# A nanobody against ribosomal protein bL33

The target was the large ribosomal subunit protein bL33 from Bacillota.

Target sequence: MNGLNGTFNELRSVKELADKVVLTCTECLSRNYTTEKNKKTNTQRLEIKKYCPKCGKHTLHKETK

Starting nanobody, numbered sequentially rather than by an antibody scheme: EVQLVESGGGLVQPGGSLTLSCAASGSISSLDYMAWYRQAPGKKRELVAGIDTDGDALYMDSVKGRFTISRDNAKNSVYLQMNSLRAEDTAVYYCAARELYSKYSSAKYWGQGTLVTVSS

Here is the predicted structure of the unmutated complex.
């Protein structure tokens, strides 16, 4: 079985994989970005200014889901 | 088509409470997120709170701890419990809904708004 040398790290990563979260534009609710975070170690809702294609400008985005 | 109807607005004293309701009708199975926005005179419309179909709620910092959003999927309704109201909460409150599916799905449906006035 080729590729076994990374299997335990990949399984550990999948088992402890950070949850996928969506960054949603607060001006229009567009789901613009997907990112990952470890919800066990990062309990704060992510927020950041990023470009919103629907609004055509940078807006505050907040984590949803 | 989806229609959103807000109710529950009115005049209240500072420190008081109101509950806003938003009833959704029509092809509502396509919706994945509902939210309350508000617009004060001379100001830009701003998000207040949002909620997904699983009940995960998001609040803007200006209302966190005072407002609670909730959802009753059986009644196709979303509620905003507003406590400890302040003069700066005076605004027209709008219900908004987003359709499920594409990456850039945004709020497509909006209600007519319900006026909340906080005044002594």

Every structure and every change in binding described here was computed, not measured.

## CDR1 and CDR3 along the target's Cys28 to Asn32

Round 1 paired A35G in CDR1 with R98G in CDR3, and predicted affinity fell sharply against the reference, our best design so far, here the starting one. The binder's Ala35 and Arg98 had both rested against target Leu29. Arg98 had also hydrogen-bonded to that leucine's backbone and lain along target Arg31, despite their shared positive charge. With glycines, the nanobody could not be placed reliably. Lost packing and a looser backbone were plausible causes, but neither mutation could be singled out.

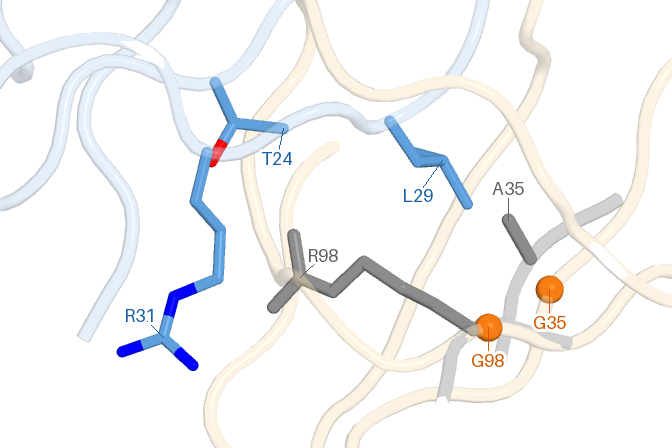
A35G and R98G are laid onto the reference pose near target Thr24, Leu29 and Arg31, with old side chains gray, new ones orange and target residues blue. Here and below, any dashes link polar atoms that lie close in one sampled model; the text counts only contacts that most of the models share.

Round 2 combined D32S in CDR1 with S105T in CDR3, and the predicted effect was strongly negative. Both original residues had held target Arg31, Asp32 through a salt bridge and Ser105 through a hydrogen bond between backbones. Serine removed the charge, and branched threonine may have strained the loop, but no dependable complex emerged to show which mattered.

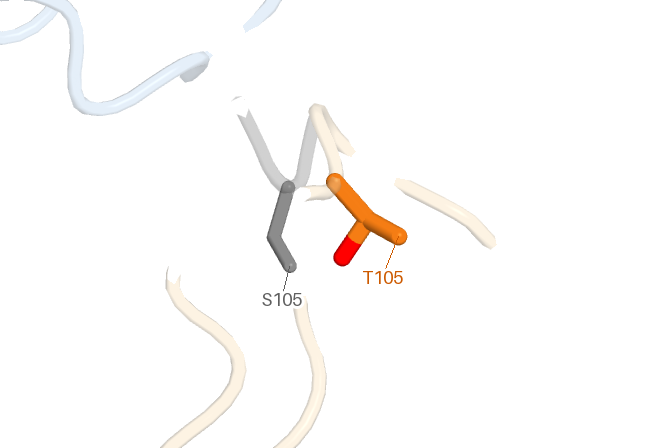
S105T is shown with no target residue near enough to draw.

Round 3 made S106G in CDR3, and predicted affinity held about level. Ser106 had sat against target Cys28 and Ser30, which glycine merely grazed. The binder's Lys103 let go of target Asn32, and its Ser105 lost the bond to target Arg31. Meanwhile, its Arg98 and Glu99 gained hydrogen bonds to target Thr24 and Arg31, respectively. These changes apparently cancelled, and the reference kept its serine.

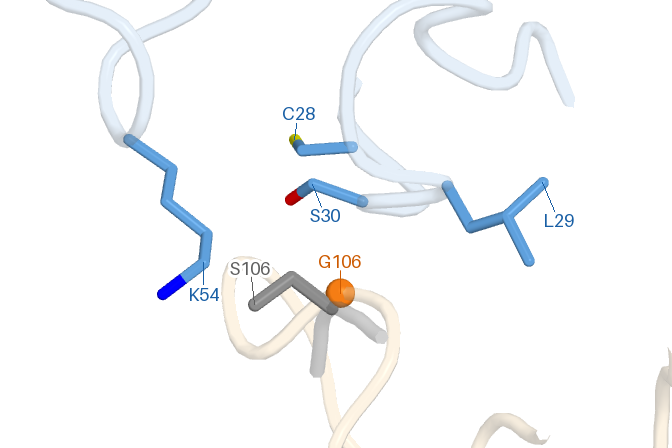
S106G appears beside target Cys28, Leu29, Ser30 and Lys54.

## CDR2 and the other loops

Round 4 brought Y33R in CDR1 and L58I in CDR2, a pair that badly underperformed in silico. Tyr33 had covered target Leu29 and Thr64, while Leu58 had leaned on target Arg45 and Lys62. The variant found no convincing placement. A charge beside the hydrophobic Leu29 might explain that, as might the shifted branch of isoleucine.

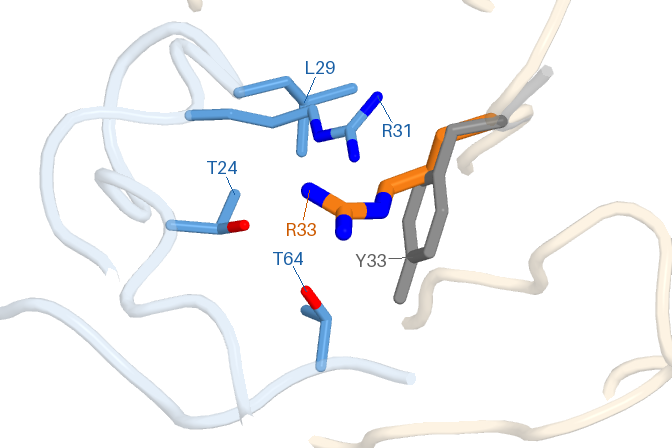
Y33R is overlaid on the reference pose with target Thr24, Leu29, Arg31 and Thr64.

In round 5, with D56W in CDR2 and S106Y in CDR3, predicted affinity dropped steeply. Asp56 had formed a salt bridge with target Arg45, which tryptophan could not reproduce, and tyrosine may have been too large for serine's place against target Cys28 and Ser30. The binding mode became uncertain, leaving both explanations open.

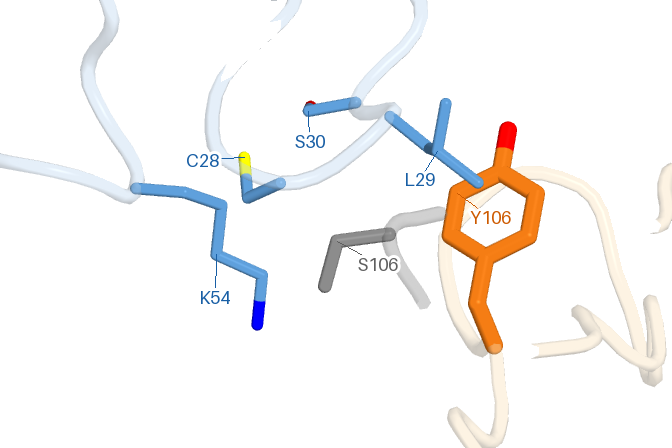
S106Y is superimposed on the reference pose near target Cys28, Leu29, Ser30 and Lys54.

Round 6 tried D52P in CDR2, and the predicted effect was negative. Asp52 had only brushed target Lys65, so direct contact hardly explained why the variant lacked a reliable placement. Proline, with its restricted backbone and missing amide hydrogen, may have distorted the loop.

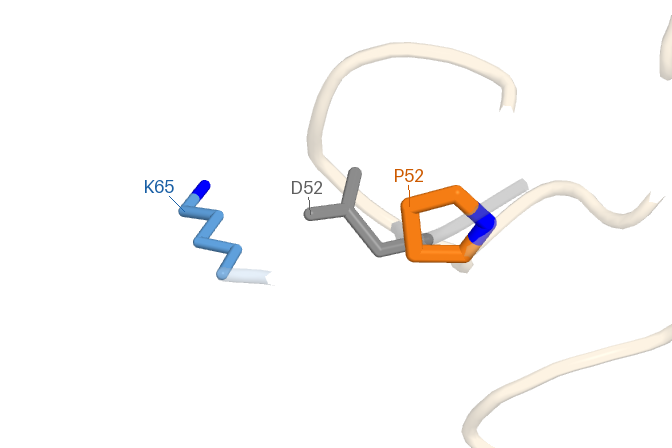
D52P is shown with target Lys65.

## Binder positions 107 and 58

Round 7 introduced A107I in CDR3, and predicted affinity rose. Ala107 had made a backbone-to-backbone hydrogen bond with target Cys28 and touched target Leu29. Isoleucine kept both interactions and also packed against Cys28. The larger hydrophobic side chain presumably buried more surface, enough to outweigh losses nearby: the binder's Lys103 released target Asn32, and its Tyr104 lost a backbone hydrogen bond to target Ser30. This design became the reference.

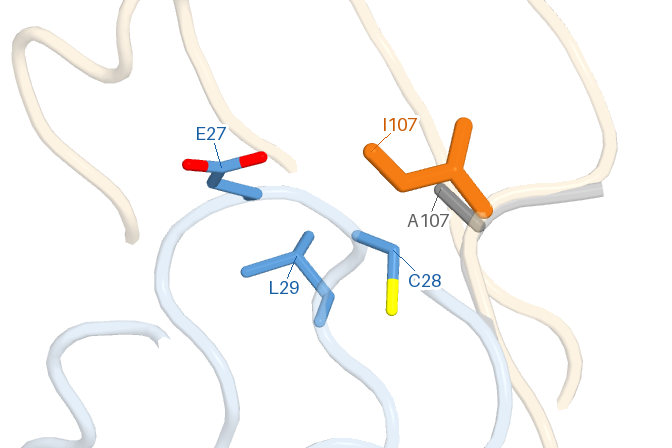
A107I appears with target Glu27, Cys28 and Leu29.

Round 8 added L58T in CDR2, and the variant greatly underperformed the new reference in silico. Leu58 had lain against target Arg45 and Lys62, residues with long hydrocarbon stems beneath their charged tips. Threonine gave no trustworthy complex, perhaps because it was too short and polar to cover them.

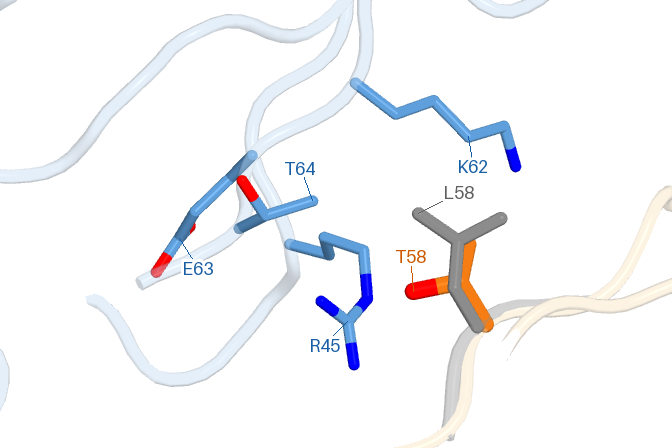
L58T is laid onto the reference pose beside target Arg45, Lys62, Glu63 and Thr64.

Round 9 joined L58Y with R98T, and predicted affinity fell a long way. A bulky ring replaced the leucine against target Arg45 and Lys62, while a short side chain replaced the arginine that had reached target Leu29 and Arg31. The new contacts could not be resolved, and either mutation could have been responsible.

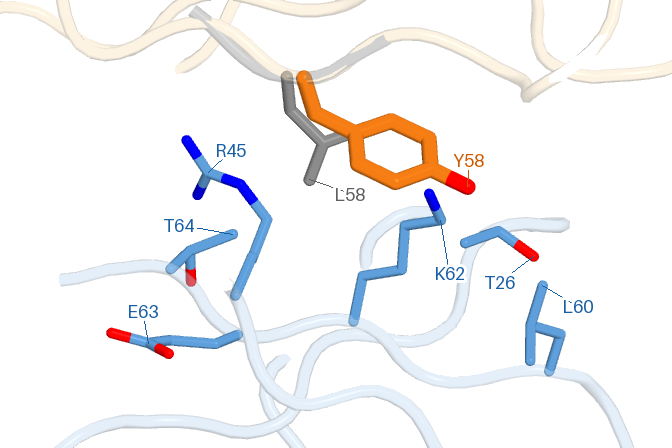
L58Y is overlaid on the reference pose among target residues including Thr26, Arg45, Leu60 and Lys62.

For L58D, in round 10, the predicted effect was heavily negative. Aspartate might seem a natural partner for target Arg45 and Lys62, yet leucine's packing gave way to no credible arrangement. Together with the threonine result, this suggested that the site rewarded leucine's nonpolar shape more than polarity or opposite charge. The isoleucine and tyrosine variants fitted that reading, although each carried a second mutation.

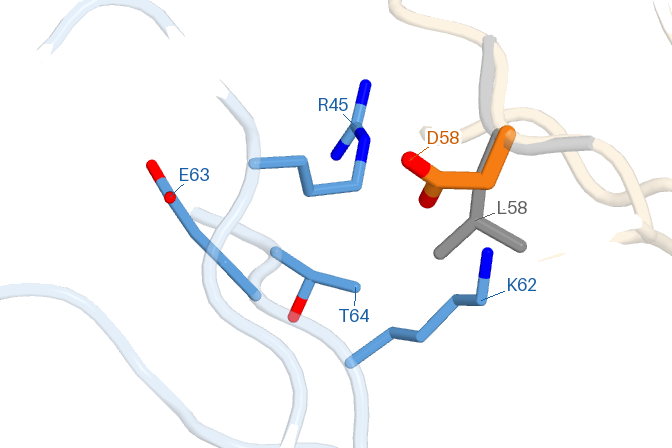
L58D is superimposed on the reference pose with target Arg45, Lys62, Glu63 and Thr64.

Round 11 made I107N, and predicted affinity plunged. Ile107 had nestled against target Cys28 and Leu29, whereas the asparagine variant had no well-defined position on the target. Asparagine was similar in size and could in principle have made the same backbone bond, so the benefit of isoleucine probably came from its hydrophobic character. Ile107 stayed.

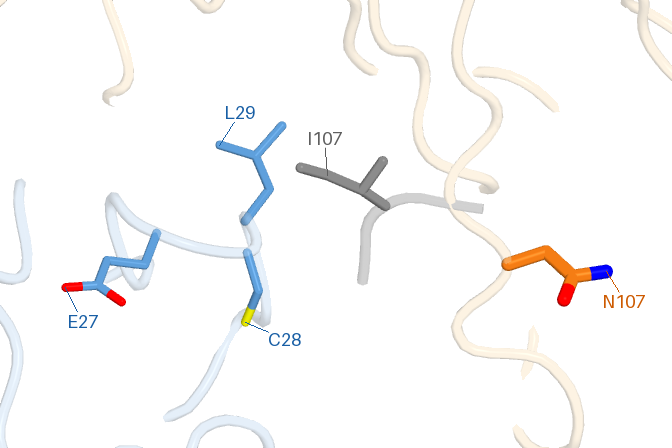
I107N is laid onto the reference pose near target Glu27, Cys28 and Leu29.

## The middle of CDR3 and the CDR2 edge

Round 12 combined Y101S and S106G, both in CDR3, and the pair outperformed the reference in silico. Position 101 made no lasting contact with the target as either tyrosine or serine. Gly106 gave up serine's packing on target Cys28 and Ser30, but the backbones of the binder's Tyr104 and Ser105 gained hydrogen bonds to target Ser30 and Lys54, respectively. The loop may have settled into a better fit.

Recall that S106G alone had been neutral when position 107 was alanine. The gain could therefore have come from Y101S, from glycine's new neighbor Ile107, or from their combination. Both mutations were carried into the reference.

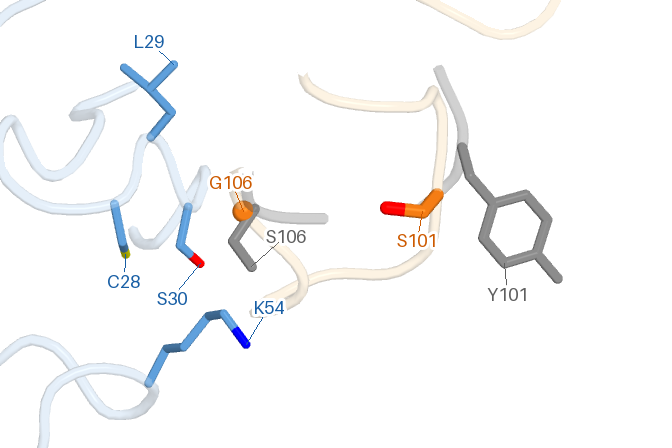
Y101S and S106G are shown with target Cys28, Leu29, Ser30 and Lys54.

With D52Y in CDR2, round 13 produced a large fall in predicted affinity. In this reference, Asp52 formed a salt bridge with target Lys65. Tyrosine removed the charge and added bulk, and the complex could no longer be modelled with confidence. Since proline had also hurt, when the contact was still faint, aspartate may have suited the loop's shape as well as the target's charge.

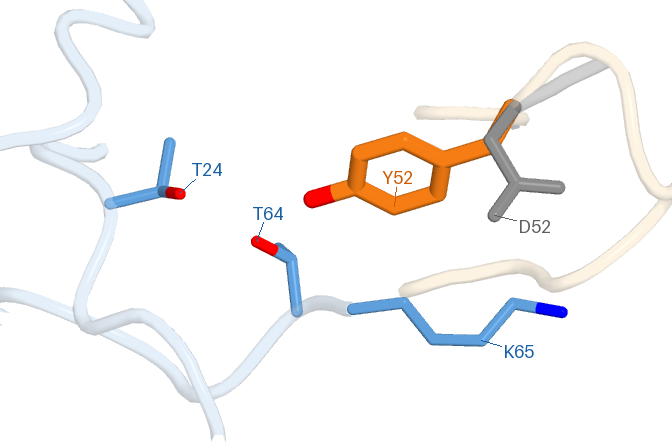
D52Y is overlaid on the reference pose beside target Thr24, Thr64 and Lys65.

Round 14 put R98G and Y104G into CDR3, with a strongly negative predicted effect. Gly98 retained none of arginine's hold on target Leu29 and Arg31. Gly104 kept the backbone bond to target Ser30 but lost the ring's packing on target Asn32 and Pro53. Farther away, the binder's Tyr37 left target Leu29 and moved its hydrogen bond from the backbone of target Thr26 to that of Glu27, while its Leu58 came off target Arg45. New contacts from the binder's Asp32 and Tyr33 to target Arg31 evidently did not compensate. Lost packing was the likely cost, though each mutation's share was unknown.

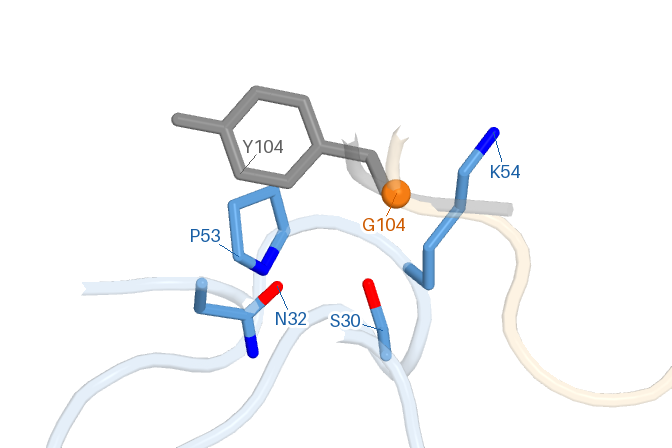
Y104G appears with target Ser30, Asn32, Pro53 and Lys54.

Round 15 tested A57L in CDR2, which underperformed in silico by a wide margin. Leucine preserved alanine's backbone hydrogen bond to target Arg45. Elsewhere, the binder's Asp54 lost a salt bridge to target Lys65, and its Asp32 gained one to target Arg31. That exchange did not readily explain so large a loss.

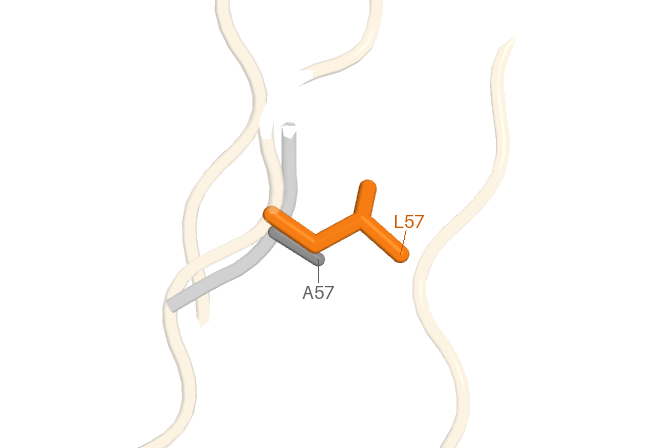
A57L is shown with no target residue within drawing distance.

Round 16 coupled Y59D in CDR2 with R98Y in CDR3, and predicted affinity fell sharply. Tyr59 had only skimmed target Lys62, though it may have supported the nanobody's own fold. Arg98 had engaged target Leu29 and Arg31 in a way that a rigid ring might not copy. No reliable complex was found, and the two effects could not be separated.

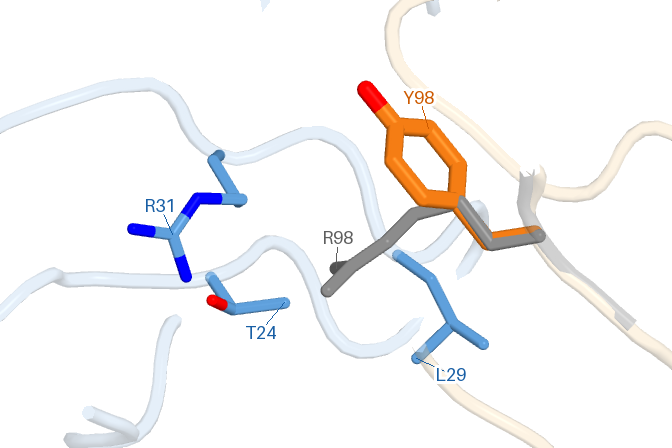
R98Y is superimposed on the reference pose near target Thr24, Leu29 and Arg31.

## The whole interface

The best design overall came from round 12 and carried Y101S, S106G and A107I. It far outperformed the starting nanobody in silico, and its interface was predicted with moderate confidence.

Final sequence: EVQLVESGGGLVQPGGSLTLSCAASGSISSLDYMAWYRQAPGKKRELVAGIDTDGDALYMDSVKGRFTISRDNAKNSVYLQMNSLRAEDTAVYYCAARELSSKYSGIKYWGQGTLVTVSS

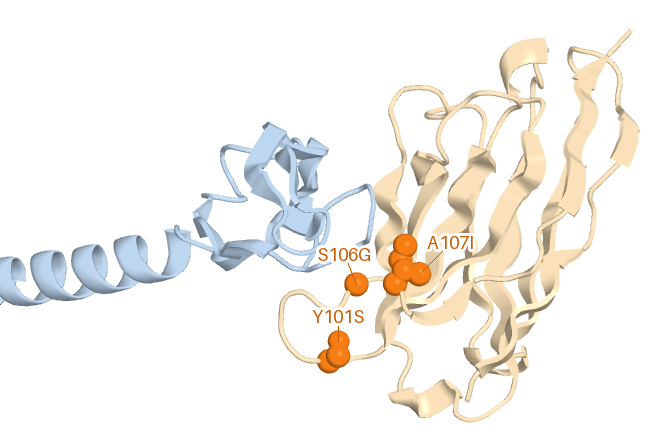
The final complex is shown with the target pale blue, the binder pale orange and the changes Y101S, S106G and A107I as orange spheres.

So what did this target want from a binder? The predictions favored hydrophobic cover over target Cys28 and Leu29, with isoleucine at binder position 107 as the one gain traced to a single mutation. The binder's Tyr33, Tyr37 and Arg98 also surrounded Leu29, and its Tyr104 lay against target Asn32 and Pro53. Every variant lacking Tyr33, Arg98 or Tyr104 fared much worse, though always with a second mutation present. Glycine at 106 and serine at 101 were favored as a pair alongside Ile107.

In CDR2, the predictions favored leucine at 58 against target Arg45 and Lys62, a small alanine at 57, and aspartates at 52, 54 and 56 facing target Lys65 and Arg45. Of those aspartates, only Asp52 was tested alone. The framework's Leu47 and Met60 added nonpolar packing on target Thr26 but, like Tyr37, were never varied.

The predictions argued against short polar or acidic side chains at 58, a polar one at 107, extra bulk at 57, and proline or an aromatic ring at 52. Even beside the target's positive charges, they preferred a well-fitted leucine to an added aspartate.